Student: The target is Enterocin A Immunity, from Lactococcus: MFKSKKNDEKKVEILNSIDKLLHQDVELTIDEKEILLKYKERIQNSKNIEFELIHLRNALLPFVISSKLSEPTLNFYKKIRCAVNTNCCR

The starting nanobody, numbered sequentially along the chain, is: QVQLVESGGGLVQAGGSLRLSCAASGRTERIDAVGWFRQAPGKERDIVAAISIDDGFAYYADSVKGRFTISRDNAKNTVYLQMNSLKPEDTAVYYCNAQEEDPSGGKLYQSWGQGTQVTVSS

This is the structural model for those sequences.
């Protein structure tokens, strides 16, 4: 397993972002909460968060295109999509 | 904006196959994802499949996994839905949806096609 200092800092930042979403005033759908809780646990326990971020993006895709995410979760989706894709949207 | 035109719908017997096409025109460079949705009479429009344009990741609803395949041809700006082993319950109007980002980095924008009827007889 290869792990860098930047991966540790990214992991903390991502986990904090997920916690912020889970504890915000805006009510999450059941699907949003289940996905966020699942990937919080997987990222906490993972040495290679890049795979988990790709899987998290993929899990959110059907809800993004169906317009079924809260705005804060949609903004989080945009950030992780740019983190895993070199053609970052601008 | 992006304009979408669906084609390939029709009448087919159960067990048969159809291929739907979604041709995109206009400002297609901002398309992030394309989805196929279907709506049976009296039902809500449900997602069937979606594809991420950047890396080709495909999502399928459980009801179509193993029977339907979504694919892309970026050179033609076209997304396909190959539908195999069709069942009467697949009967619906099928709609293509493209999700694109606002150039200013703001809200996501969606474009819908007009729909194409798929009818599967037993």
């Amino acid at each position: 397993m290869f792990k860098s200092k930047k991966n540790d800092e990214k992991k903390v930042e991502i986990l904090n972002s997920i916690d912020k979403l889970l504890h915000q005033d805006v009510e999450l759908t059941i699907d949003e909460k289940e996905i966020l809780l699942k990937y919080k646990e997987r990222i906490q326990n993972s040495k290679n968060i890049e795979f988990e971020l790709i899987h998290l993006r993929n899990a959110l895709l059907p809800f993004v295109i169906s317009s079924k995410l809260s705005e804060p979760t949609l903004n989080f989706y945009k950030k992780i999509r740019c983190a895993v894709n070199t053609n970052c949207c601008r | 904006q992006v304009q979408l035109v669906e084609s390939g719908g029709g009448l087919v017997q159960a067990g048969g196959s159809l291929r739907l096409s979604c041709a995109a025109s206009g400002r297609t460079e901002r398309i992030d994802a394309v989805g196929w949705f279907r709506q049976a009479p009296g039902k809500e429009r449900d997602i069937v499949a979606a594809i991420s344009i950047d890396d080709g990741f495909a999502y399928y609803a459980d009801s179509v996994k193993g029977r339907f395949t979504i694919s892309r041809d970026n050179a033609k700006n076209t997304v396909y839905l190959q539908m195999n082993s069709l069942k009467p319950e697949d009967t619906a109007v099928y709609y293509c949806n493209a999700q694109e980002e606002d150039p200013s980095g703001g809200k996501l924008y969606q474009s819908w096609g007009q729909g194409t009827q798929v009818t599967v007889s037993s």

Tutor: All the structures and changes in binding we discuss are predictions, not measurements.

Student: The first mutant is D54Q/Y59L, in the nanobody's CDR2. D54 grazes target R81 and N85, and Y59 rests on target P62. What happens?

Tutor: The pair is predicted to be very harmful, leaving no reliable pose. Aromatic rings stack well on proline, so losing Y59 may matter, but either substitution could be responsible.

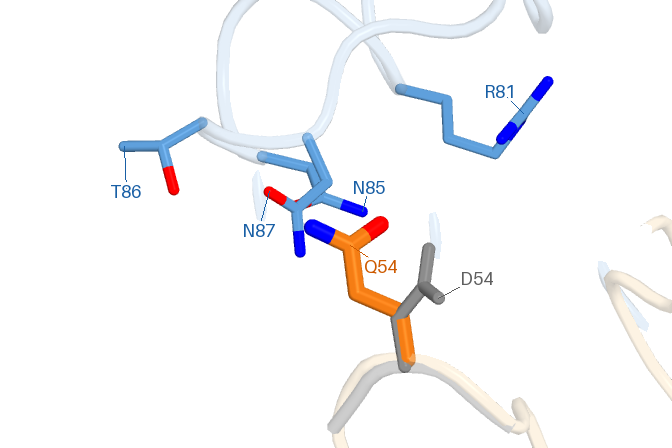
D54Q laid onto the starting pose near target R81 and N85, with old side chains gray, new ones orange and target residues blue. Only one of the repeated predictions is pictured each time, with dashes for its possible hydrogen bonds; the description keeps to bonds found in a majority of the models.

Student: What about A33T/E101G? A33 in CDR1 brushes target L61 and I65, and E101 in CDR3 has a salt bridge to target R81.

Tutor: It is predicted to be harmless, with no gain. T33 packs against both hydrophobic residues, while G101 loses the bridge. Either both effects are small or they cancel.

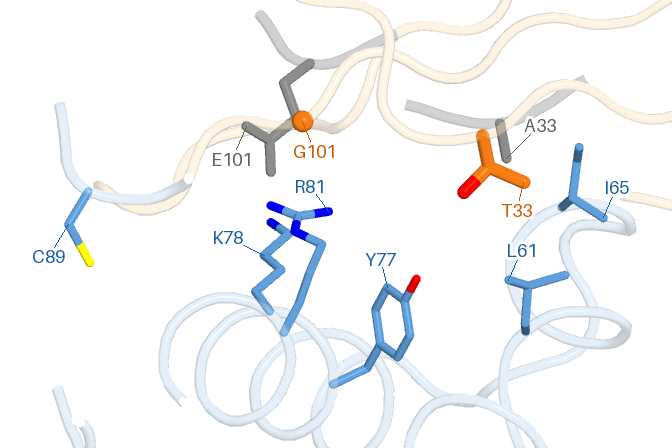
A33T/E101G with target L61, I65 and R81.

Student: Next is D55W/Y59V. D55 in CDR2 pairs with target R57, and Y59 lies on target P62.

Tutor: The calculation strongly disfavors it, and no dependable pose emerges. It removes both a charge pair and the ring on the proline, so their costs cannot be separated.

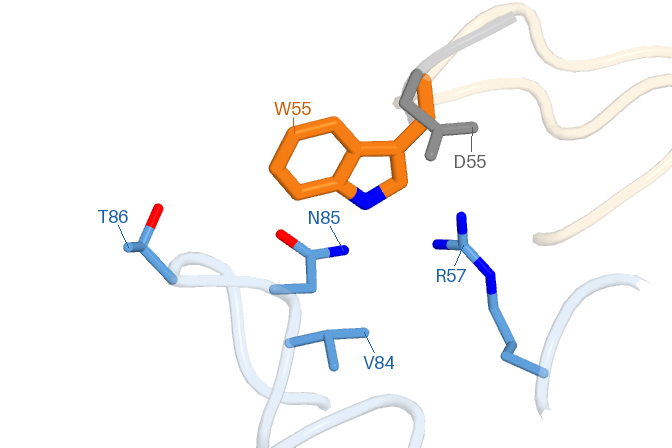
D55W laid onto the starting pose near target R57 and N85.

Student: E101R/L108Y reverses the charge facing target R81 and replaces a CDR3 leucine lying on target L74 and K78. How does it fare?

Tutor: Predicted binding hardly moves. R101 puts a like charge near R81, but Y108 hydrogen-bonds to that arginine and adds packing on target V64, whose backbone also bonds to binder Q99. These gains may offset the repulsion.

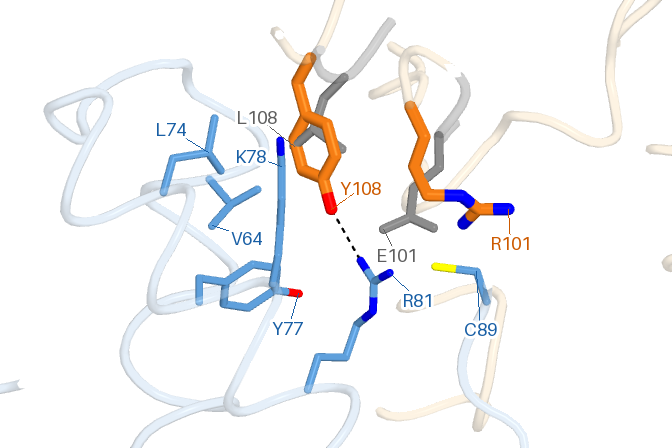
E101R/L108Y with target V64, L74, K78 and R81.

Student: And D32Q/D54S? D32 in CDR1 packs against target R81 and forms a salt bridge with it, while D54 skims target R81 and N85.

Tutor: This is predicted to be harmless, and the starting design remains the current lead. Q32 hydrogen-bonds to R81, perhaps substituting for the bridge, and S54 just brushes N85.

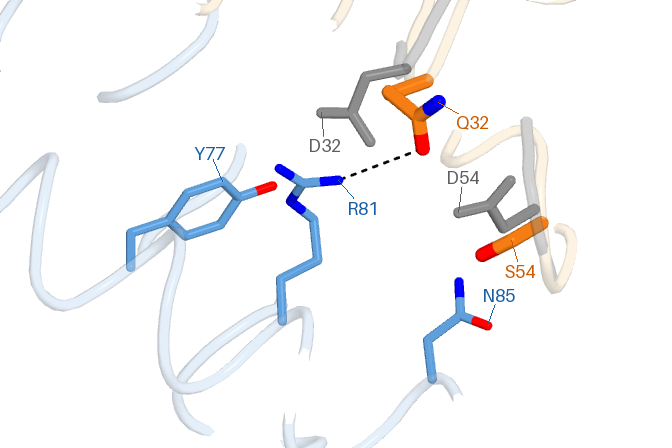
D32Q/D54S with target R81 and N85.

Student: Y59L/G106P replaces the ring on target P62 and a CDR3 glycine grazing target K78. What comes of that?

Tutor: It is predicted to be very harmful, with no trustworthy pose. Proline could distort the loop, but all three mutants lacking Y59 have lost their pose, which points toward the tyrosine.

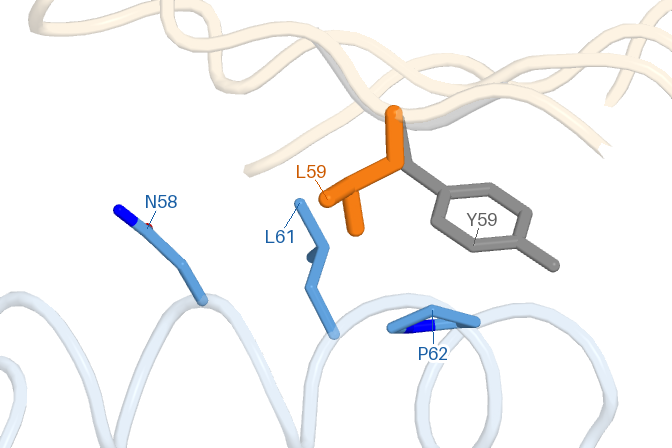
Y59L with target N58, L61 and P62.

Student: Now D32Q/N97R. D32 has its salt bridge to target R81, and N97 in CDR3 scarcely reaches target I65.

Tutor: The calculation strongly favors it, making it the current lead. R97 hydrogen-bonds to target S67 and the I65 backbone, a backbone bond that binder Q110 gives up. Q32 still packs on R81. Since D32Q brought no gain alongside D54S, arginine's longer reach is the likelier cause.

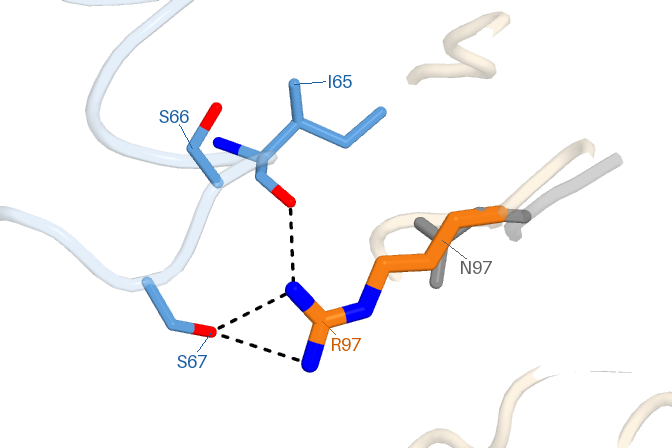
N97R with target I65, S66 and S67.

Student: On that background, what does S52D/F57Y do in CDR2? S52 brushes target L61, and F57 lies against target N58 and L61.

Tutor: It is predicted to be helpful and becomes the current lead. D52 forms a salt bridge with target R81 and a hydrogen bond with target N85, and binder Q32 gains a backbone bond to R81. Y57 keeps the ring's packing. An acid meeting arginine plausibly explains the gain, though the hydroxyl may contribute.

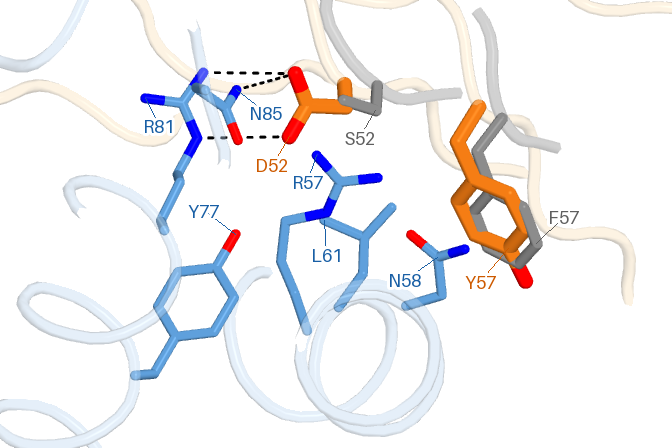
S52D/F57Y with target N58, L61, R81 and N85.

Student: Then Y57L/P103E? Y57 covers target N58 and L61, while P103 in CDR3 makes no lasting contact.

Tutor: This pair is disfavored by the calculation. E103 makes no lasting contact either, and L57 packs on target R57 instead of the ring's partners. Binder Q32, F37 and D52 each lose a contact, suggesting that the ring helps seat the whole nanobody.

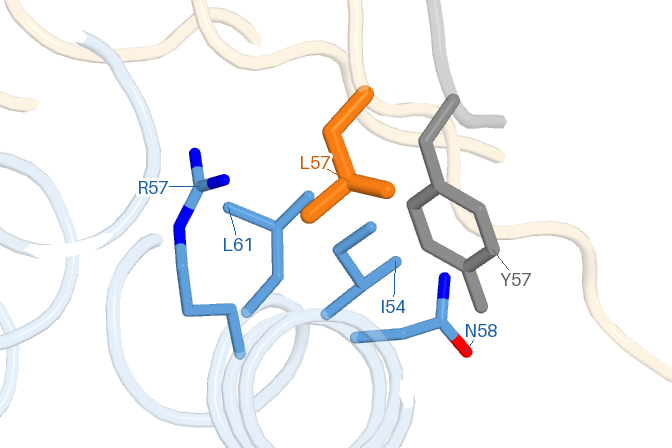
Y57L with target R57, N58 and L61.

Student: I51V/Y59Q changes a CDR2 residue grazing target L61, along with the tyrosine on target P62. Where does it land?

Tutor: It is predicted to be harmful. V51 still grazes L61, and Q59 packs on target N58 and P62, but binder Y57 slips from target L61 to I54. Merely touching the proline may not replace a ring's flat face.

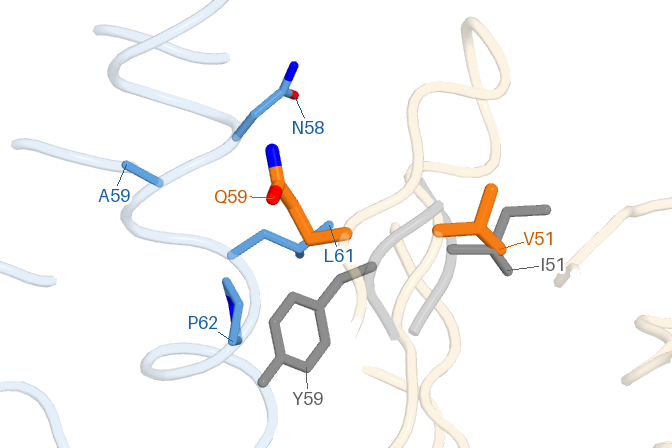
I51V/Y59Q with target N58, L61 and P62.

Student: What about Q99T/Q110N in CDR3? Q99 packs on target V64, and Q110 hydrogen-bonds to that residue's backbone and to target S67.

Tutor: The calculation favors it, so this is now the current lead. N110 keeps both bonds and packs on target I65, while T99 makes only light contact. Binder R97 also gains packing on I65, and E101 pairs with target K78. Shorter side chains may let the loop settle closer, though neither substitution is isolated.

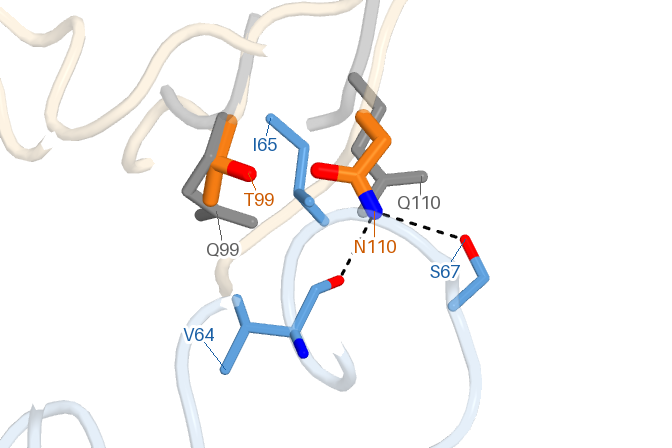
Q99T/Q110N with target V64, I65 and S67.

Student: Next comes D54H/Y57T. D54 now packs against and hydrogen-bonds to target N85, and Y57 sits on target N58 and L61.

Tutor: The predicted harm is large. H54 moves to target R81, while T57 touches target R57 and N58 but misses L61. Despite some new contacts elsewhere, binder Q32 loses R81 and F37 loses target S66. This resembles the earlier loss of the ring, although histidine may add to the cost.

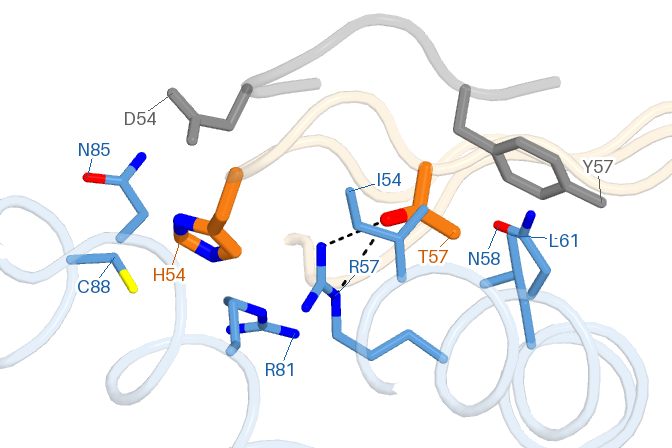
D54H/Y57T with target R57, N58, L61, R81 and N85.

Student: And I53L/Y59D? I53 in CDR2 only skims target R81, and Y59 rests on target P62.

Tutor: The calculation disfavors it. L53 has no stable contact, and D59 hardly reaches the proline. A short, charged side chain is probably a poor cover for that nonpolar surface.

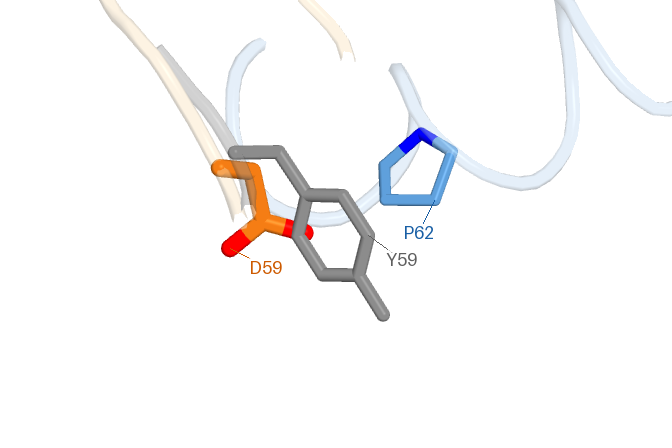
Y59D with target P62.

Student: A50T/D52N alters a CDR2 alanine packed on target L61 and neutralizes the acid bonded to target R81 and N85. What follows?

Tutor: It is predicted to be very harmful. N52 loses both bonds, and T50 only brushes target L61 and I65. Binder Q32, Y57 and E101 lose contacts too. The missing charge is a likely cause, but threonine may also fit poorly where alanine sat.

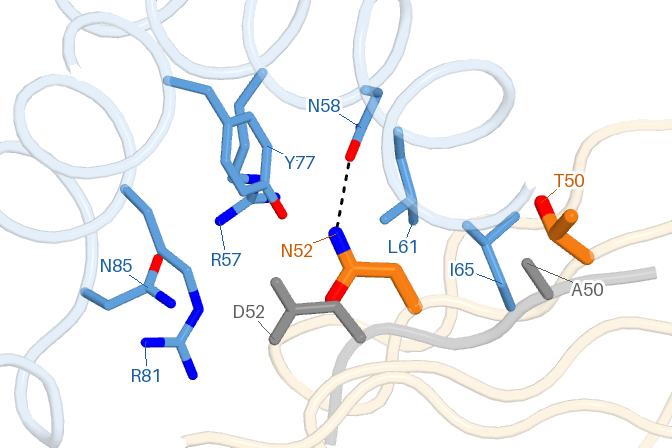
A50T/D52N with target L61, I65, R81 and N85.

Student: How about I53V/Y57T, with I53 grazing target R81 and Y57 on target N58 and L61?

Tutor: It is strongly disfavored by the calculation. V53 has no steady partner, and T57 keeps only N58. Binder D52 trades target N85 for Y77, and Q32 and F37 again lose contacts. Both Y57T mutants fare badly, which implicates the missing ring.

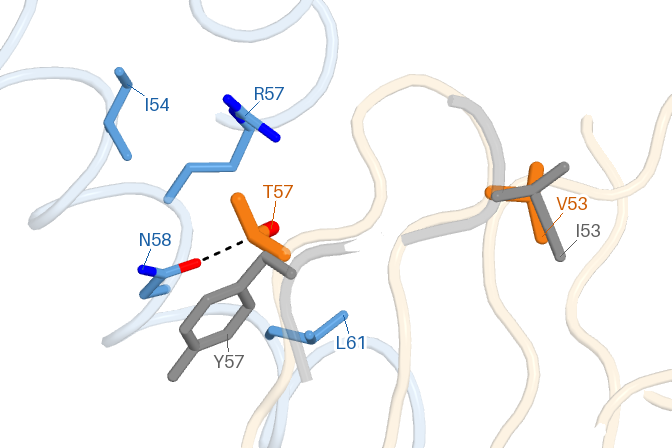
I53V/Y57T with target R57, N58 and L61.

Student: I53F/L108W adds two aromatics. I53 brushes target R81, and L108 lies across target L74, Y77 and K78. What is the result?

Tutor: The pair is predicted to be harmless, but no better. F53 stays peripheral, and W108 exchanges L74 for target V64 and R81. Binder E101 loses its bridge to K78, while D52 gains one to target R57. The extra bulk seems to redistribute contacts without net benefit.

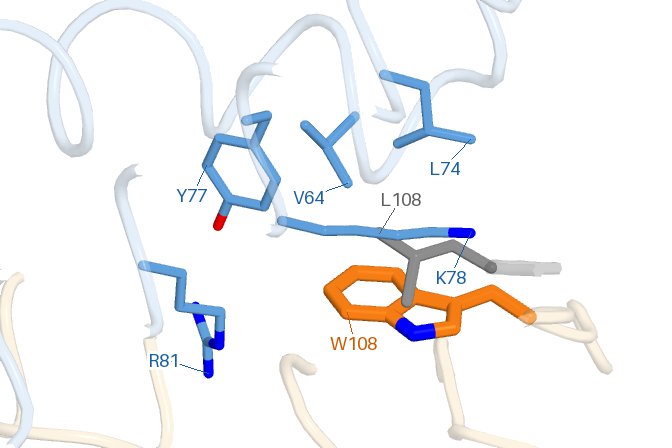
L108W with target V64, Y77, K78 and R81.

Student: What of D54A/N110L? D54 bonds to target N85, and N110 bonds to target S67 and the V64 backbone while packing on I65.

Tutor: The calculation is indifferent to it. Those hydrogen bonds disappear, but L110 keeps I65, binder T99 packs there too, and D52 gains a bridge to target R57. These contacts may compensate, or the lost bonds may be worth little.

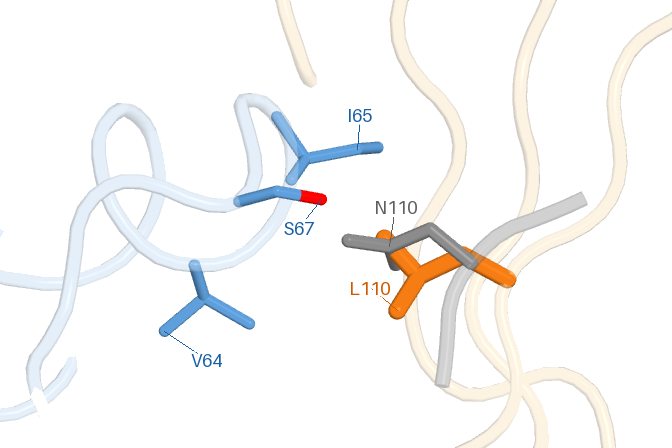
N110L with target V64, I65 and S67.

Student: Which design is best overall?

Tutor: The one carrying D32Q/S52D/F57Y/N97R/Q99T/Q110N, which has a confident modelled interface and is strongly favored over the start: QVQLVESGGGLVQAGGSLRLSCAASGRTERIQAVGWFRQAPGKERDIVAAIDIDDGYAYYADSVKGRFTISRDNAKNTVYLQMNSLKPEDTAVYYCRATEEDPSGGKLYNSWGQGTQVTVSS

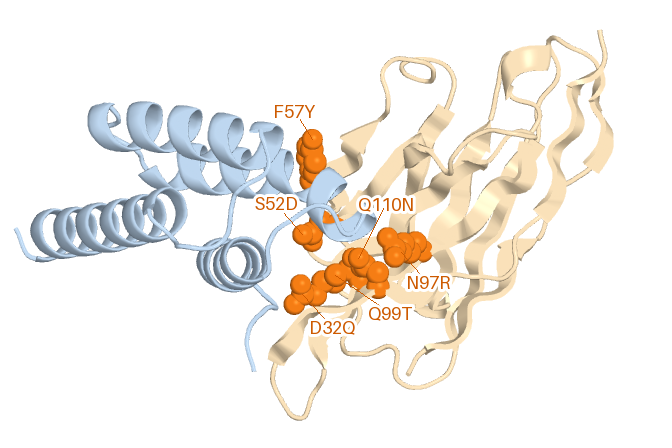
The final complex, with the target pale blue, the binder pale orange and the side chains that differ from the start as orange spheres.

Student: So what does this target want from a binder?

Tutor: The predictions favor aromatic rings at binder 57 and 59, covering target N58, L61 and P62, with binder F37, I47 and a small A50 completing the packing along target L61 to S66. They favor arginine at binder 97, bonding to target S67 and the I65 backbone, and short side chains at 99 and 110 nearby. An acid at binder 52 suits target R81 and N85, while binder D55 pairs with target R57.

There seems to be more freedom at binder 32 and 101, at 54 for small residues, and at 108 among large hydrophobic ones. The calculation disfavors every mutant that removes either ring or the charge at 52, so those are the changes to avoid, bearing in mind that each comes paired with another substitution.